Designing a nanobody against a Pseudanabaena DUF1830 protein

The target is a DUF1830 domain-containing protein from an unclassified Pseudanabaena, possibly just one domain of it.

Target sequence: MSKRCLCQYRNLERSVRVVRAASDKNCYIERSVFPQQYFVFWATRDTTLEVFSSLSAHLLLEDRISCDRLEVGEGDRDVF

Starting nanobody: QVQLQESGGGLVAAGGSLRLSCAASGNVSSIFVMGWYRQAPGKERELVASIFRSGDIDYADSVKGRFTISRDNAKNTVYLAMASLKPEDTAVYYCAALTIPEGYPYIIDPNSMDYWGQGTQVTVSS

Predicted starting complex, target first:
Amino acid sequence: MSKRCLCQYRNLERSVRVVRAASDKNCYIERSVFPQQYFVFWATRDTTLEVFSSLSAHLLLEDRISCDRLEVGEGDRDVF
Amino acid sequence: QVQLQESGGGLVAAGGSLRLSCAASGNVSSIFVMGWYRQAPGKERELVASIFRSGDIDYADSVKGRFTISRDNAKNTVYLAMASLKPEDTAVYYCAALTIPEGYPYIIDPNSMDYWGQGTQVTVSS
């Protein structure tokens, strides 16, 4: 099994973003992330986070981010 | 469970400096963010500064350029260096932490914390 890592995404925009990712539980996770909020989740490094903006009743894909770029440190050396 | 212990508060003249410390113990490996909040009499508690496991740092606008948050991961301790202190900085300062258990995704608001210290008084005299 691929190793999971702790990942974070922060919405730096002035409007809401909707994010989608698959978790190790084989579920697609969809969450609204308001400005300055973090979405924190566990994923394999090759999982893709899709980031959407909302315009009226539509979601517009803005970015696709590999979770290896979202990794927050791991192991004992990253203990806070 | 996480325990937080603040130290370093006290009375200081305007323009002076103080350094607050917050030592974390217990299940510290689950901490994702630690920060400092303050509450002056008759006011709501407000974020002063926070530092994330990722190294990201947030400051309130009112303290930018005067306060510096930092951490020593070997000691599980977060510091708030306060310089150019003003009477308006007078408040009880609280250390706070948010933990993330494995297994579920979280949405984190920078103003949402799970654990709180008992607080340390900072008084800035004019």

Numbering is sequential along each chain and follows no antibody scheme. All structures and outcomes are computed, not measured by experiment.

The binder's CDR3 lies along a target strand, with Y106 and I108 forming backbone hydrogen bonds to target V40 and Y38. Binder I31, M34, R53, N73 and V78 gather around target F80, while CDR2 makes polar contacts with target Q8 and R10. Each variant mutates the binder and is compared with the incumbent, the best design so far.

1. S54→G and I107→P. In CDR2, S54 hydrogen-bonds to target Q8 and touches V72; in CDR3, I107 rests against target R31, Q37 and F39. Predicted affinity is far lower, and no reliable pose emerges. Proline may distort the backbone between the two strand-pairing residues, though the mutations are not separated.

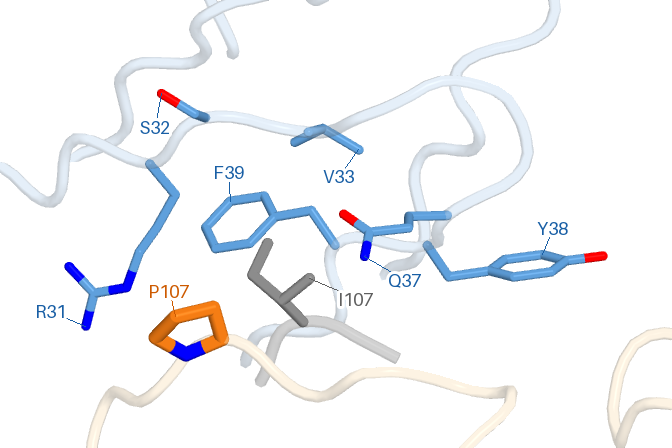
I107→P, laid onto the earlier pose beside target R31, Q37 and F39, with the old side chain gray, the new orange and target residues blue. Dashes in these pictures mark polar contacts in a single prediction; the text follows the consensus of the predictions, so the two can differ.

2. S29→V and M34→L. Both lie in CDR1, where S29 grazes target V79 and M34 packs against target F80. The modelled interface deteriorates. The pose is too uncertain to show which mutation is responsible.

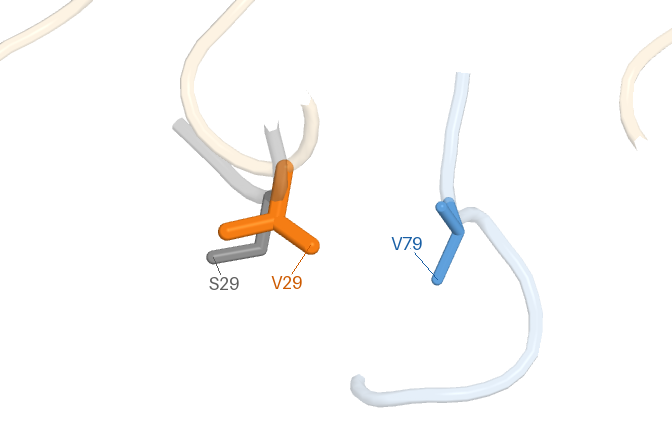
S29→V beside target V79.

3. P105→A and P110→A. In CDR3, P105 contacts target I29, F39 and F41, and P110 touches target Q36. The pair is predicted to stabilize the complex and becomes the incumbent. A105 keeps F39 and F41, while A110 has no lasting contact. Binder I100 now reaches target L6, and both I100 and P101 gain backbone hydrogen bonds to target W42. Removing the rigid rings may let the loop settle.

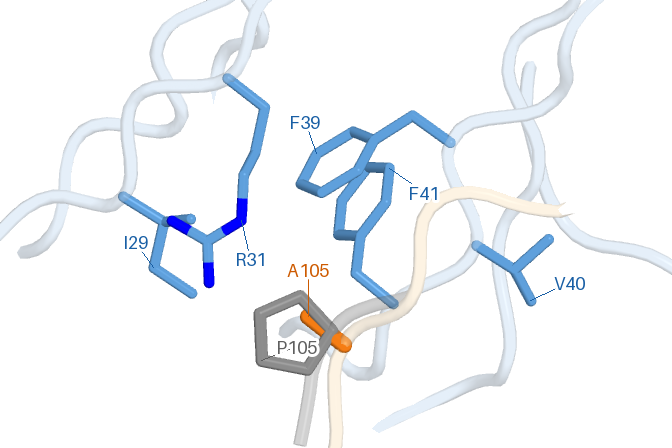
P105→A with target I29, F39 and F41.

4. D58→K and Y106→H. D58 of CDR2 now only brushes target R10, while Y106 pairs with target V40. Predicted affinity is lower. H106 keeps the backbone bond, but K58 makes no steady contact. A positive charge near R10 is plausibly unfavorable, although losing the tyrosine could also matter.

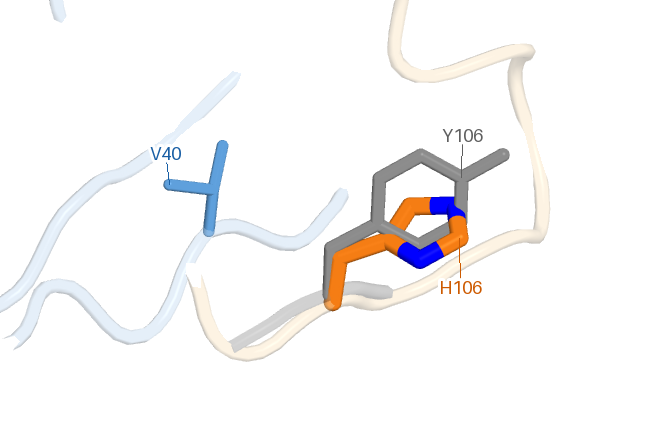
Y106→H beside target V40.

5. F52→N and D56→R. Both CDR2 residues meet target Y38, F52 by packing and D56 through a hydrogen bond. The modelled interface deteriorates sharply, leaving no trustworthy pose. Losing an aromatic surface and adding positive charge near target R10 are both possible causes.

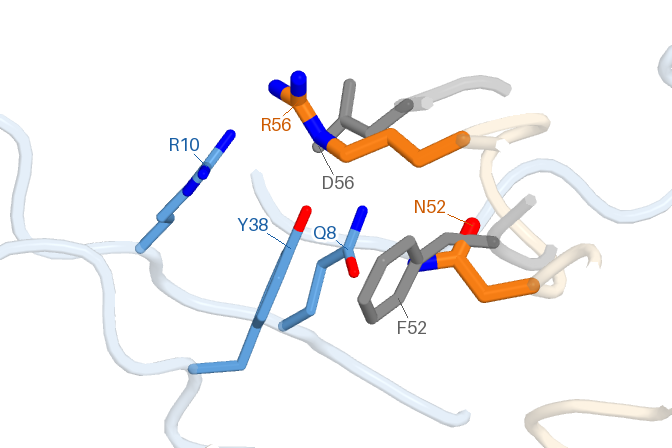
F52→N and D56→R with target Q8, R10 and Y38.

6. G103→L and D109→N. These CDR3 residues lightly touch target W42 and Q37, respectively. The mutations are predicted to destabilize the complex greatly, and placement becomes uncertain. Such faint contacts do not explain this; perhaps the loop's shape depends on the glycine or the aspartate.

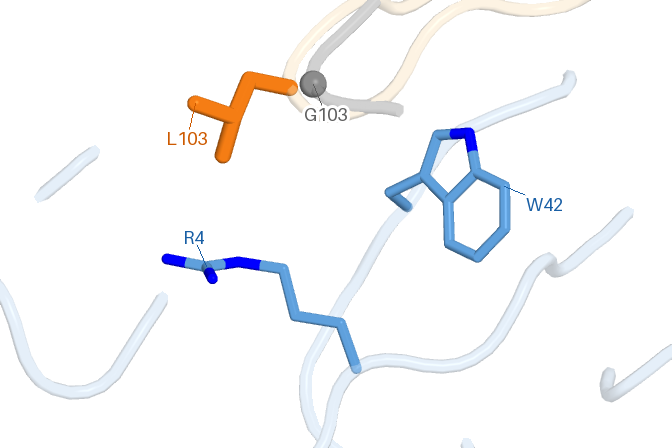
G103→L near target R4 and W42.

7. F32→I and D56→I. F32 of CDR1 lies against target Q8 and V40, and D56 hydrogen-bonds to target Y38. Predicted affinity is much lower, with no dependable pose. Isoleucine can supply neither the broad ring at 32 nor the polar group at 56, and either loss could be responsible.

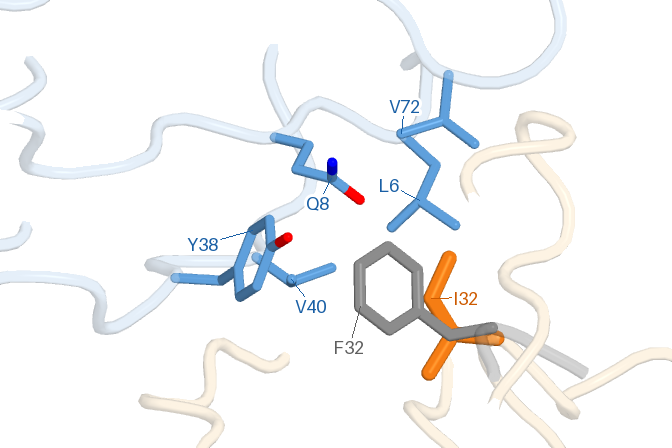
F32→I among target L6, Q8, V40 and V72.

8. S54→M and I107→D. S54 touches target V72, while I107 covers target R31, V33, Q37 and F39. The modelled interface deteriorates severely, and the binder cannot be placed reliably. Aspartate probably suits this partly hydrophobic patch poorly despite the nearby arginine; methionine may also crowd position 54.

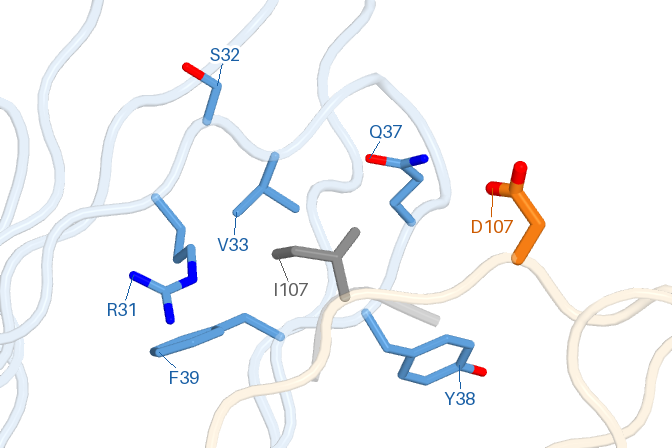
I107→D, laid onto the earlier pose near target R31, V33, Q37 and F39.

9. S29→N and S54→G. S29 sits against target D78, and S54 against target V72. Predicted affinity is essentially unchanged, so the incumbent stays. N29 loses steady contact, G54 only skims V72, and binder V78 leaves target F80. Both serines appear dispensable, which points toward I107→P as the problem in variant 1.

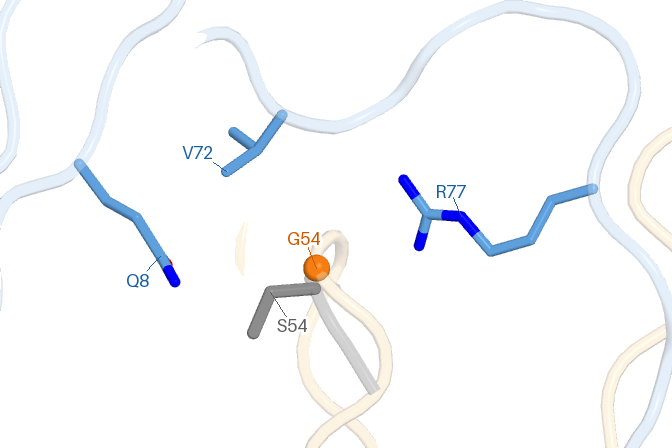
S54→G near target Q8, V72 and R77.

10. R53→V and Y106→N. R53 of CDR2 spans target L6, V72 and F80, while Y106 bonds to the backbone of target V40. This combination is predicted to destabilize the complex. N106 preserves that bond, but V53 reaches only target V72 and R77, and framework residues R71 and V78 lose target F80. The long arginine may help enclose F80, though the tyrosine's contribution is again unresolved.

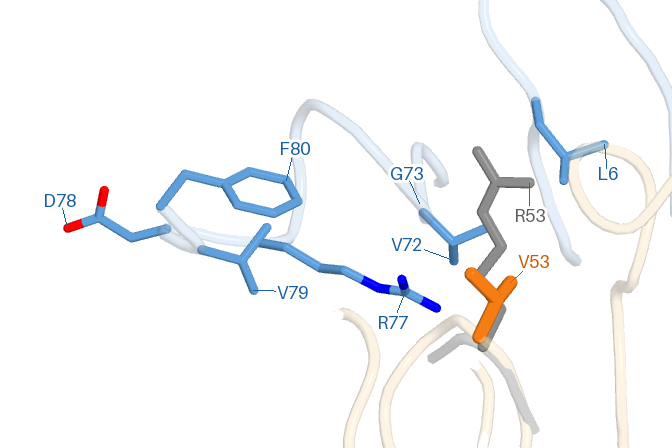
R53→V with target L6, V72, R77 and F80.

11. M34→I and I107→F. M34 contacts target F80, and I107 lies over target R31, V33, Q37 and F39. Predicted affinity is far lower, and no convincing pose is found. Hydrophobicity alone seems insufficient: a ring may be too bulky at 107, or branching near the backbone may be awkward at 34.

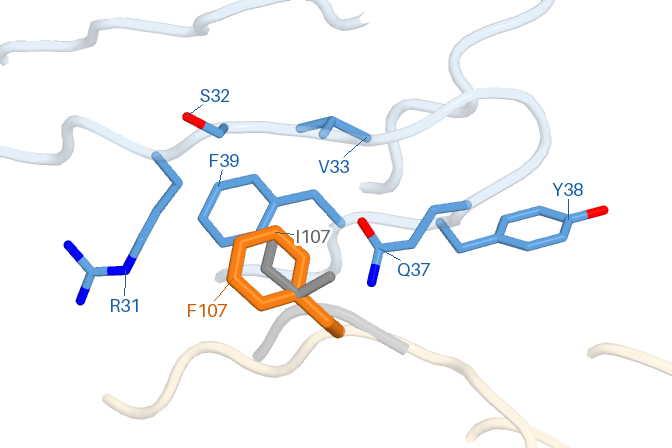
I107→F against target R31, V33, Q37 and F39.

12. S54→G and Y104→G. S54 touches target V72, while Y104 of CDR3 only grazes target V40, F41 and W42. The modelled interface improves, and both mutations are carried forward. G54 has no persistent contact, but G104 forms a backbone hydrogen bond with W42. Glycine may let the loop approach the strand more closely, although its effect is not isolated.

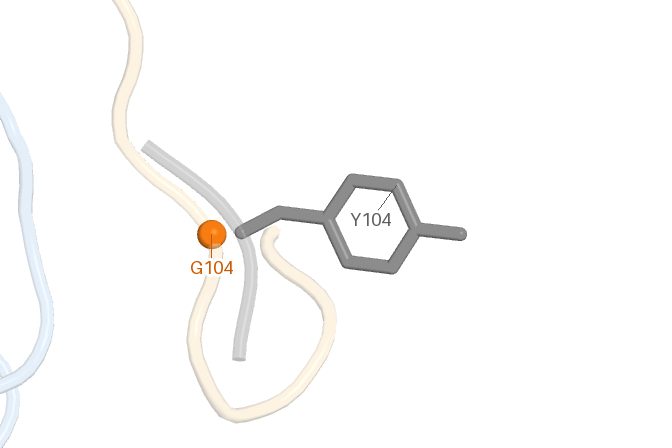
Y104→G, with no target residue close enough to be drawn.

13. E102→R and G104→H. In CDR3, E102 brushes target R4 and W42, and G104 bonds to the backbone of W42. The modelled interface holds about level, and the incumbent remains. R102 packs against W42, and framework N76 bonds to the backbone of target F80. However, H104 loses its backbone bond, and binder D58 loses its salt bridge to target R10. Gains and losses may cancel.

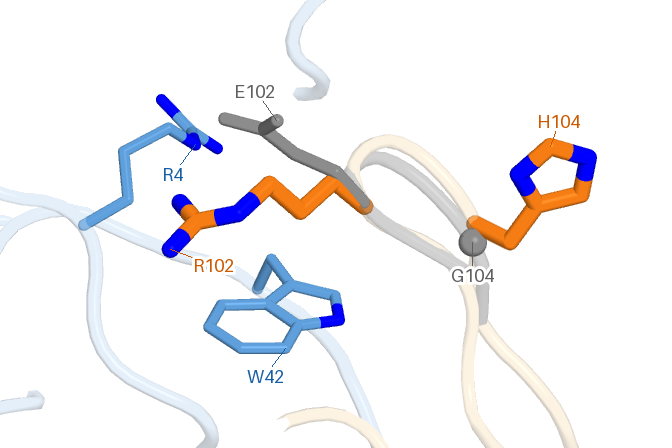
E102→R and G104→H near target R4 and W42.

14. D56→L and D58→L. D56 hydrogen-bonds to target Q8 and Y38, and D58 forms the salt bridge with target R10. Predicted affinity is lower. L56 still packs against Y38 and L58 just reaches it, but the polar bonds vanish. Hydrocarbon side chains probably cannot satisfy this polar patch.

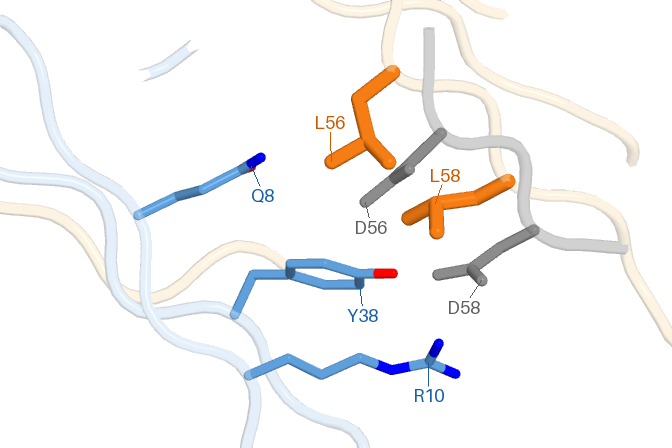
D56→L and D58→L with target Q8, R10 and Y38.

15. M34→L. The methionine rests against target F80. Its replacement is predicted to stabilize the complex and is kept. L34 retains F80, and binder D58 gains packing against target Y38. The less flexible leucine may fit the ring better. This casts suspicion on S29→V in variant 2, although the background differed.

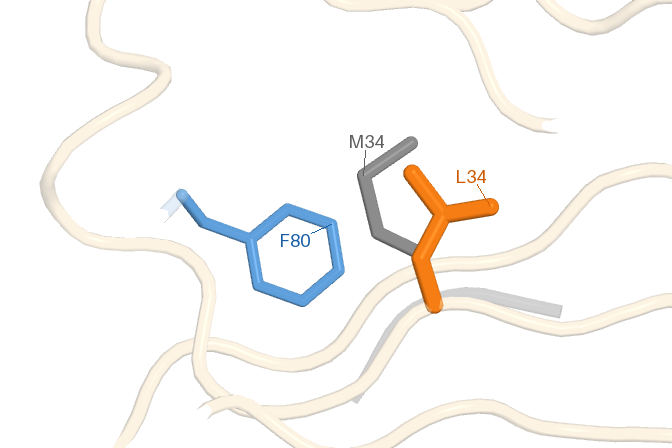
M34→L beside target F80.

16. D56→T and P101→S. D56 hydrogen-bonds to target Q8 and Y38, while P101 of CDR3 makes a backbone bond to target W42. The modelled interface improves, giving a new incumbent. T56 keeps the Q8 bond and packs against Y38. Binder D58 takes over the hydrogen bond to Y38, and binder D109 gains one to target Q37. Positions 101 and 104 both lose their bonds to W42, so these appear expendable. Threonine's hydroxyl may preserve what leucine could not, but the mutations share the credit.

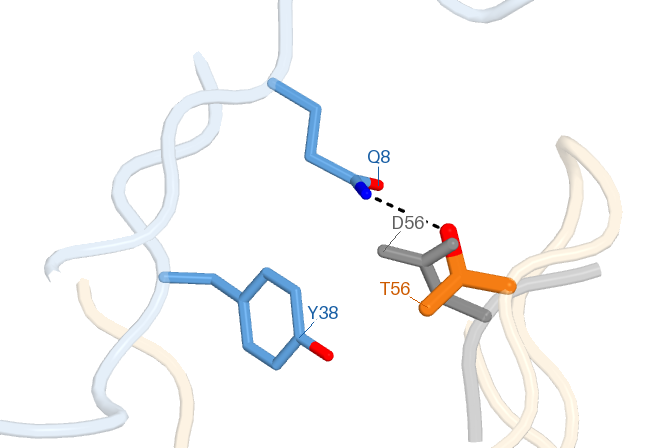
D56→T with target Q8 and Y38.

Variant 16 is the best design overall, with a confidently modelled interface and far higher predicted affinity than the start. It carries M34→L, S54→G, D56→T, P101→S, Y104→G, P105→A and P110→A.

Final nanobody: QVQLQESGGGLVAAGGSLRLSCAASGNVSSIFVLGWYRQAPGKERELVASIFRGGTIDYADSVKGRFTISRDNAKNTVYLAMASLKPEDTAVYYCAALTISEGGAYIIDANSMDYWGQGTQVTVSS

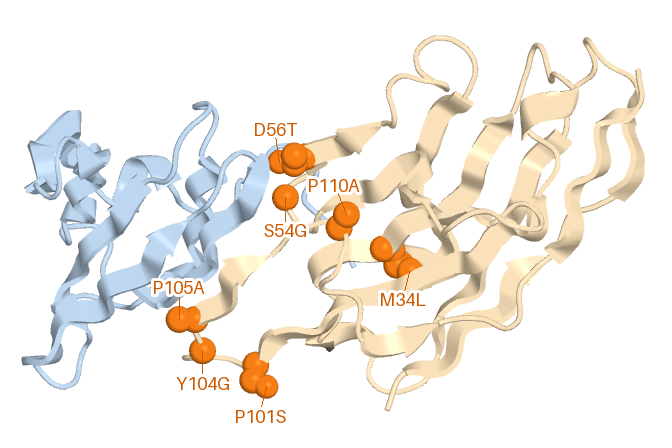
The final complex, with the target pale blue, the binder pale orange and side chains that differ from the start as orange spheres.

The predictions favor a binder whose CDR3 pairs with target Y38 and V40 through the backbone of I108 and Y106, with isoleucine at 107 covering target R31, Q37 and F39. Small residues at binder 101, 104, 105 and 110 suit this loop. Target F80 is best met by I31, leucine at 34 and the long R53, while binder F32 and F52 cover target V40 and Y38. The patch at target Q8, R10 and Y38 favors a small hydrogen-bonding residue at binder 56 and an acid at 58.

The predictions argue against positive or purely hydrophobic side chains at 56 and 58, and against proline, aspartate or phenylalanine at 107. Replacing binder F32, F52, R53, G103, Y106 or D109 also looks risky. These cautions all come from paired mutations, so the blame for any single position remains tentative.